The target is thioredoxin from Hyphomicrobiales: MTEADTAAADTAARVRAIACPACHRVTPVPAGTDARALSCPACGGPLFTGKPMTLTAESFTAHTSESDLPLVIDFWADWCGPCKTMAPVFEALAAEFEPHVRFAKVDTDKERELADYFRISSIPTLSFIANRNEVARVAGAMFAGDLRRWLYDALSRADEAK

The starting antibody Fv, with heavy (HC) and light (LC) chains each numbered sequentially: VH: QVQLVQSGAEVKKPGASVKVSCKASGYTFTKGKINWMRQAPGQGLEWMGWIRADSGRITYADKFQGRVTFTLDTSISTAYMELSRLRSDDTAVYYCARPLSPVLLPLAYWGQGTLVTVSS VL: DVVMTQSPLSLPVTLGQPASISCRSSQSLVFNPPNTLLHWYLQKPGQSPQLLIYLASRRASGVPDRFSGSGSGTDFTLKISRVEAEDVGVYYCMQTHQRPHTFGQGTKLEIK

Predicted complex (target, then binder):
Amino acid sequence: MTEADTAAADTAARVRAIACPACHRVTPVPAGTDARALSCPACGGPLFTGKPMTLTAESFTAHTSESDLPLVIDFWADWCGPCKTMAPVFEALAAEFEPHVRFAKVDTDKERELADYFRISSIPTLSFIANRNEVARVAGAMFAGDLRRWLYDALSRADEAK
Amino acid sequence: QVQLVQSGAEVKKPGASVKVSCKASGYTFTKGKINWMRQAPGQGLEWMGWIRADSGRITYADKFQGRVTFTLDTSISTAYMELSRLRSDDTAVYYCARPLSPVLLPLAYWGQGTLVTVSS
Amino acid sequence: DVVMTQSPLSLPVTLGQPASISCRSSQSLVFNPPNTLLHWYLQKPGQSPQLLIYLASRRASGVPDRFSGSGSGTDFTLKISRVEAEDVGVYYCMQTHQRPHTFGQGTKLEIK
């Protein structure tokens, strides 16, 4: 059995599929386990770093359709001043919300297919994805208090949609 | 241009296994997924799962879990599907297909199909 | 599993006339509006399926503009504005919203 086959062994009782932020390998994690302490069995890196990961077209489906973890995406670009102002706020909230939410960033200049797919017309834009659906979206930079409130509202919507 | 070329037709006895190959060309093999489908004679299409060419990670449809194995040989840009403990109702044309892109999952590129006949 | 139900299952059409095929899913296929993870294929006699429409309404490369897709949520329609002889075959809808990915039963289009 390859390491890929262990990620697909969902005959184990009540597991969550969690994608590694570095190598994107999907790992089954038993429900109720504190995933903050776990390492990726494929690459050895931590499953949660306390920091946003970089999301690309190639890693997109691992963290959306193949993962059970809610995902918040910050769409940004180097030329975007407000994006840079919000970046440290987004990073601090990643540390606060892990392991309950995966935080990711998409560089819209490098990931044009993802920007097109999400129909990004202004940046920064945040998208919150849970249960294979975008449940919330907001444009514009936010201070930490507003962003935290937005994240809790998005989590509440995700729970109600179950 | 993207092409997926499959191995030739096979005739098997019940209880045997079959391994179908799917050779890809015209794109960077490690940037796609290879999906497998089947179609019994006169019937509709059934998704069997996929294998990611970048990592070898597999998703099987539950119906086939335990009987199907997907593998890769990236050195020759080839994906394989092996179905074991064949039954007569496994008689079908088996297809490999690649999605439109890593993000867009509709199957844009299909192999020509491989007929597998399981005769009792 | 998401069940995809097509109607009609058999569709005889007069050459040059419009055709319409319905597909219904057992649950919503919306990822983020307008992106709805519903796709249409044509399988011509003796051939592999070919992608016609993706994300409910986007025409695949090389597909004539007489083909159009519409719908959102759970109800979807494929339309052919003027049927040509080359349009004969079996049409399938497919969803990629949930695993396993699932197909409709197919609609066989024939010229009467």

All structures and outcomes here are computed predictions, and none has been confirmed by experiment.

Problem: LC Pro100, in CDR-L3, has no stable contact with the target. What does LC Pro100→Lys do to the starting design?

Solution: Predicted affinity is much higher, and this design becomes the parent, the best so far and the base for further mutations. The lysine makes no lasting contact either, and some contacts elsewhere disappear, so the contacts do not explain the gain.

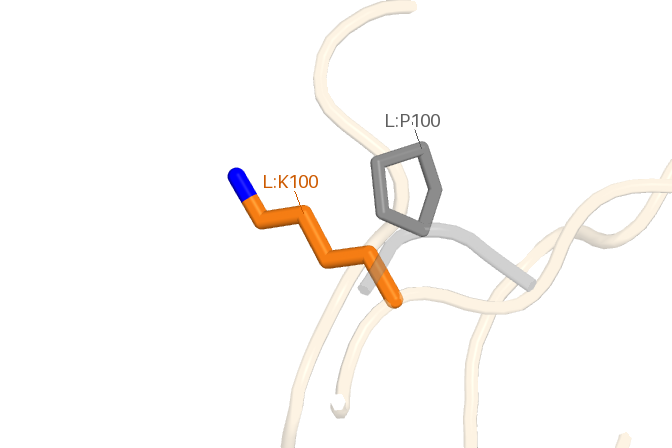
LC Pro100→Lys has no target residue near enough to draw; close-ups show old side chains in gray, new ones in orange and target residues in blue. Each close-up shows one of several predicted models, with close polar atoms joined by dashes; the text follows the consensus of the predictions, so the two can differ.

Problem: LC His97 rests against target Arg132 and hydrogen-bonds to its backbone and to target Asn133. How does LC His97→Phe fare?

Solution: It is predicted to bind far worse and is dropped. Phenylalanine still meets Arg132, but its ring cannot form the hydrogen bonds, which probably accounts for the loss.

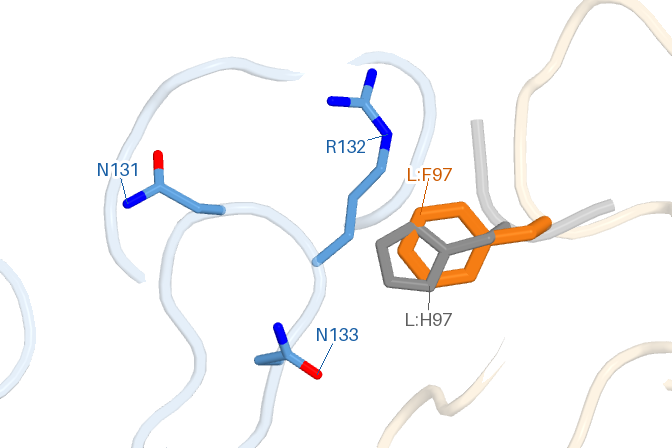
LC His97→Phe with target Asn131, Arg132 and Asn133.

Problem: HC Asp54 has no stable contact, HC Arg57 lies against target Arg25 and Val26, and HC Val103 sits among target Ala57, Phe60, Glu113, Leu114 and Tyr117. What follows from HC Asp54→Tyr/Arg57→Asn/Val103→Ile?

Solution: Predicted affinity is higher, and all three mutations enter the parent. HC Tyr54 meets target His24 and Glu58, hydrogen-bonding to the latter's backbone, while HC Asn57 bonds to the target Val26 backbone. HC Ile103 occupies the same largely hydrophobic pocket, perhaps more fully. HC Arg52 loses hydrogen bonds to target Glu58 and Thr61. No single mutation can be credited.

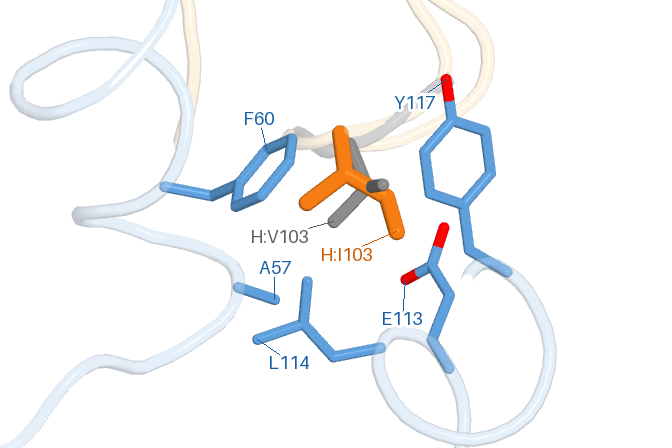
HC Val103→Ile with target Ala57, Phe60, Glu113, Leu114 and Tyr117.

Problem: HC Arg52 forms a salt bridge with target Glu66, and LC Val30 grazes target Arg132 and Asn133. LC Phe31 nestles against target Phe60, Tyr117, Phe118, Ile129 and Arg132, with a backbone hydrogen bond to Glu134. What about HC Arg52→Phe/LC Val30→Asn/LC Phe31→Glu?

Solution: Predicted affinity is about the same, so the parent stays. LC Glu31 trades hydrophobic packing for a hydrogen bond to target Tyr117 and a salt bridge with Arg132. LC Asn30 has no stable contact, HC Phe52 meets target Glu58, and its neighbours gain contacts with target His24 and Ser59. Gains and losses may cancel.

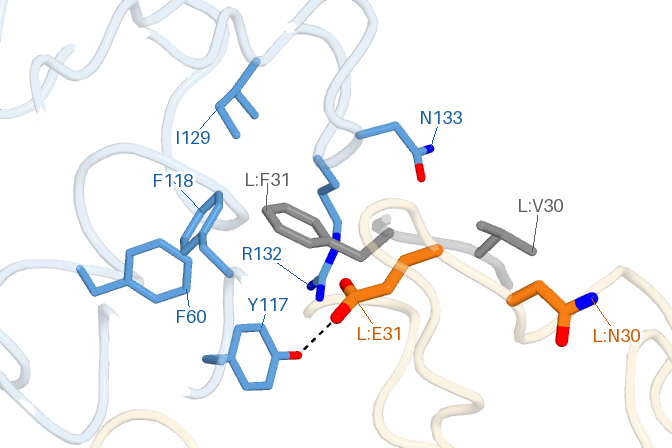
LC Val30→Asn/Phe31→Glu with target Phe60, Tyr117, Phe118, Ile129, Arg132 and Asn133.

Problem: HC Ile103 occupies its pocket, HC Leu105 rests on target Thr61, and LC Leu37 brushes target Tyr117. How does HC Ile103→Leu/HC Leu105→Asp/LC Leu37→Ile compare?

Solution: This design is predicted to bind worse and is set aside. HC Leu103 misses target Ala57, HC Asp105 hardly reaches Thr61, and LC Ile37 remains marginal. LC Phe31 and His97 also lose hydrogen bonds. Poorer CDR-H3 packing is a plausible cause, though no mutation is isolated.

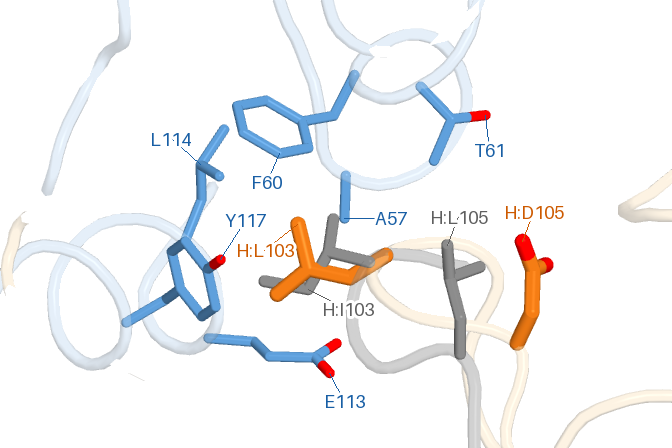
HC Ile103→Leu/Leu105→Asp with target Ala57, Phe60, Thr61, Glu113, Leu114 and Tyr117.

Problem: What happens when HC Leu105→His alone replaces the leucine against target Thr61?

Solution: Predicted affinity is lower, and leucine stays. Histidine keeps that contact, but among other shifts LC Phe31 loses target Phe118 and Ile129. A more polar residue here may alter how the antibody sits.

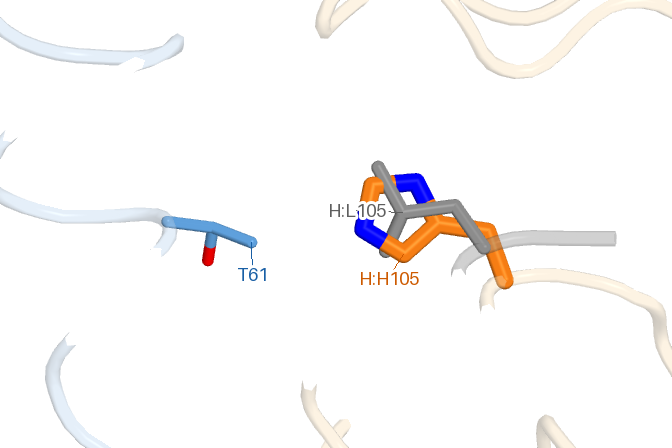
HC Leu105→His beside target Thr61.

Problem: HC Ile103 sits in the pocket, LC Pro33 has no stable contact, and LC His97 bonds to target Arg132 and Asn133. What does HC Ile103→Tyr/LC Pro33→Tyr/LC His97→Arg do?

Solution: It is predicted to bind about as well, and the parent is kept. HC Tyr103 touches the same pocket residues, and LC Tyr33 skims target Arg119. LC Arg97 hydrogen-bonds to the target backbone at Asn131 and Arg132, perhaps preserving histidine's role as phenylalanine cannot.

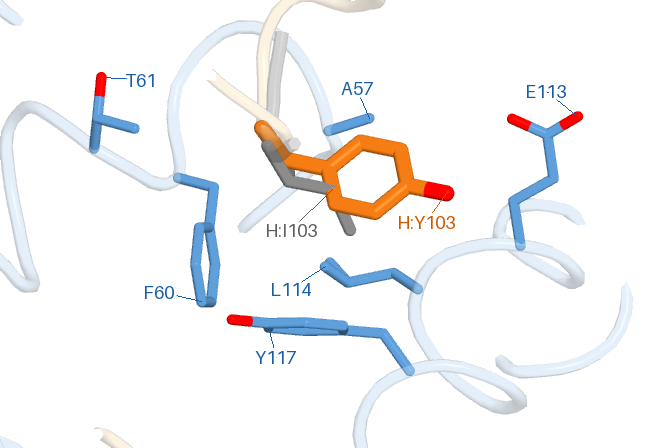
HC Ile103→Tyr with target Ala57, Phe60, Thr61, Glu113, Leu114 and Tyr117.

Problem: HC Arg52 pairs with target Glu66 in a salt bridge. What is the effect of HC Arg52→Ser?

Solution: The design is predicted to bind better and becomes the parent. Serine has no stable contact itself. However, HC Tyr54 gains target Ser59 while losing its bond to Glu58, and HC Ser55 and Asn57 engage target His24. These gains also accompanied HC Phe52, so removing arginine may be what lets CDR-H2 settle against the target.

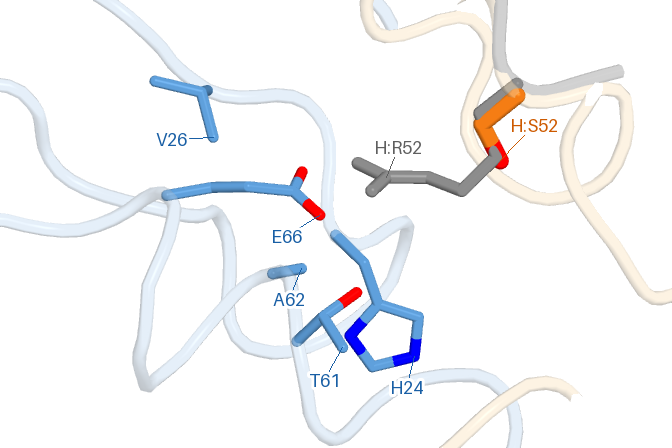
HC Arg52→Ser with target His24, Val26, Thr61, Ala62 and Glu66.

Problem: HC Lys31 forms a salt bridge with target Glu58. HC Lys33 forms one with target Glu66 and hydrogen-bonds to Thr61, while LC Arg99 bonds to the Glu66 backbone. How does HC Lys31→Asp/HC Lys33→Thr/LC Arg99→His fare?

Solution: Predicted affinity is lower, so none is kept. HC Asp31 puts negative charge beside Glu58, HC Thr33 loses contact, and LC His99 bonds to target Arg132 instead. Together they probably weaken the charge match with this acidic helix.

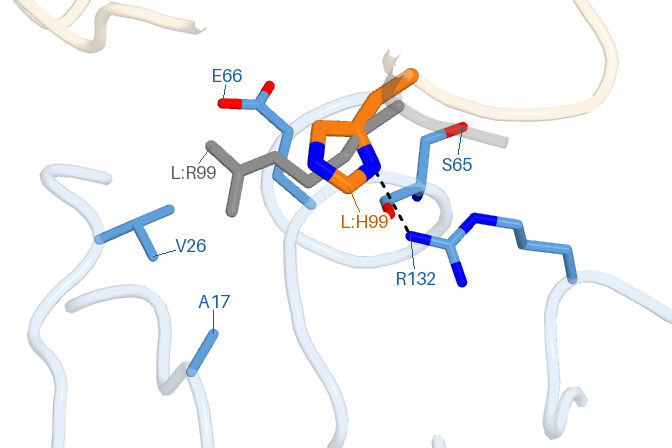
LC Arg99→His with target Ala17, Val26, Ser65, Glu66 and Arg132.

Problem: LC Arg58 lies near the similarly charged target Arg119. What does LC Arg58→Gln do?

Solution: Predicted affinity barely moves, and the parent stands. Glutamine removes the like-charge pairing and makes no stable contact, suggesting that any repulsion is minor.

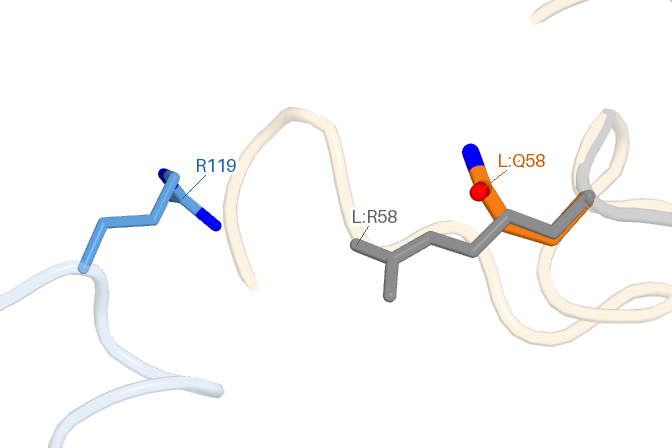
LC Arg58→Gln near target Arg119.

Problem: HC Asn57 touches target Arg25 and Val26 and hydrogen-bonds to target Glu66 and the His24 and Val26 backbones. What about HC Asn57→Ser?

Solution: The design is predicted to bind similarly, and asparagine stays. Serine retains only the packing and backbone bond at Val26, so the other contacts seem dispensable.

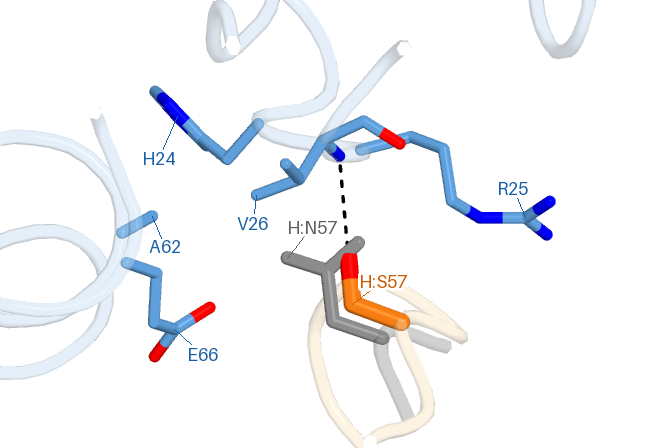
HC Asn57→Ser with target His24, Arg25, Val26, Ala62 and Glu66.

Problem: HC Ser55 touches target His24 and bonds through its backbone to Arg25. HC Asn57 holds the same strand, and LC His97 bonds to target Arg132 and Asn133. How does HC Ser55→Thr/HC Asn57→Ser/LC His97→Phe compare?

Solution: It is predicted to bind worse and is discarded. HC Thr55 keeps serine's contacts, HC Ser57 keeps the bond to target Val26, and LC Phe97 again lacks hydrogen bonds. The earlier single mutations point to phenylalanine as the likeliest cause.

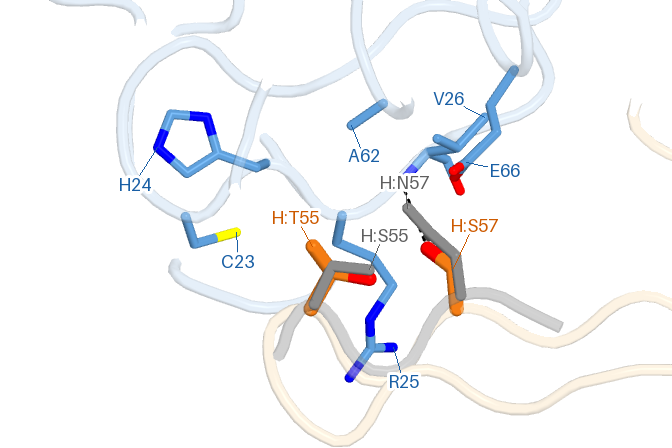
HC Ser55→Thr/Asn57→Ser with target Cys23, His24, Arg25, Val26, Ala62 and Glu66.

Problem: LC Leu37 lightly touches target Tyr117. What follows from LC Leu37→Asn?

Solution: Predicted affinity is essentially unchanged, and the parent remains. Asparagine is equally marginal. LC His97 loses its bond to target Asn133, possibly offset by new LC bonds to target Arg132 and Glu134.

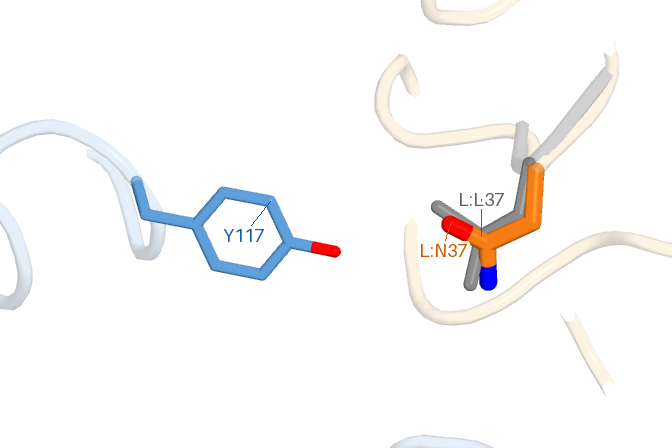
LC Leu37→Asn beside target Tyr117.

Problem: HC Tyr54 lies against target His24, Glu58 and Ser59. What does HC Tyr54→Phe do?

Solution: Predicted affinity holds level, and tyrosine stays. Phenylalanine makes the same contacts, suggesting that the hydroxyl adds little.

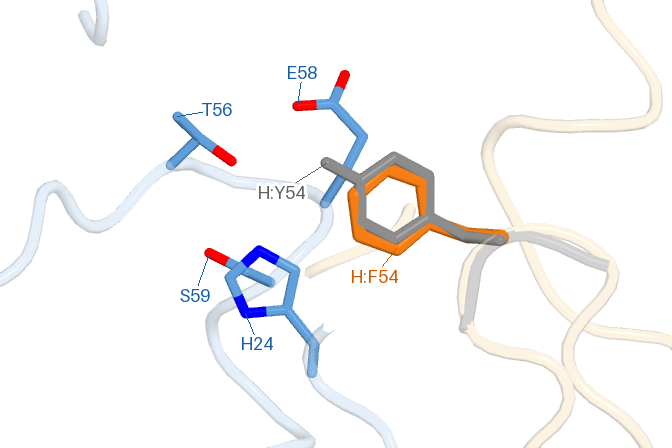
HC Tyr54→Phe with target His24, Thr56, Glu58 and Ser59.

The best design, predicted to bind far better than the start, carries HC Arg52→Ser/Asp54→Tyr/Arg57→Asn/Val103→Ile and LC Pro100→Lys: VH: QVQLVQSGAEVKKPGASVKVSCKASGYTFTKGKINWMRQAPGQGLEWMGWISAYSGNITYADKFQGRVTFTLDTSISTAYMELSRLRSDDTAVYYCARPLSPILLPLAYWGQGTLVTVSS VL: DVVMTQSPLSLPVTLGQPASISCRSSQSLVFNPPNTLLHWYLQKPGQSPQLLIYLASRRASGVPDRFSGSGSGTDFTLKISRVEAEDVGVYYCMQTHQRKHTFGQGTKLEIK

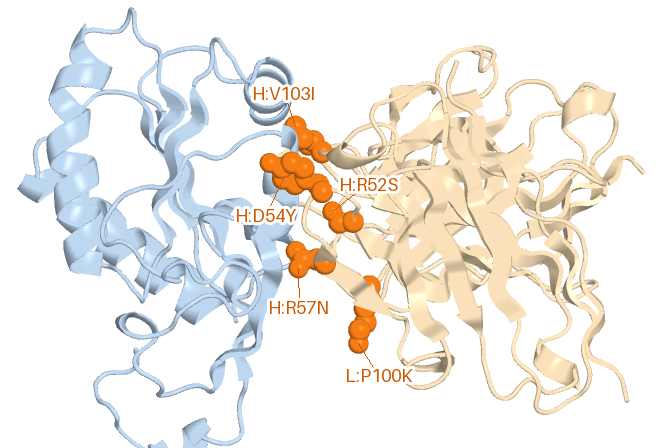
The final complex, with the target pale blue, the antibody pale orange and side chains that differ from the start as orange spheres.

The predictions favor a hydrophobic centre, with isoleucine at HC 103 between target Phe60 and Tyr117 and leucine at HC 105 against target Thr61. LC Phe31 extends this packing, though one combination tolerates glutamate there. Around the centre, they favor a hydrogen-bond donor at LC 97 for the target Arg132 backbone, and positive residues at HC 31, HC 33 and LC 99, tested only as a group, facing target Glu58 and Glu66.

In CDR-H2 the favored pattern is serine at HC 52, an aromatic ring at HC 54 and a small polar residue at HC 57. Lysine is strongly preferred to proline at LC 100, for reasons the contacts do not reveal. The predictions argue against phenylalanine at LC 97, arginine at HC 52, histidine and possibly aspartate at HC 105, and stripping the positive charge opposite the target's acidic helix.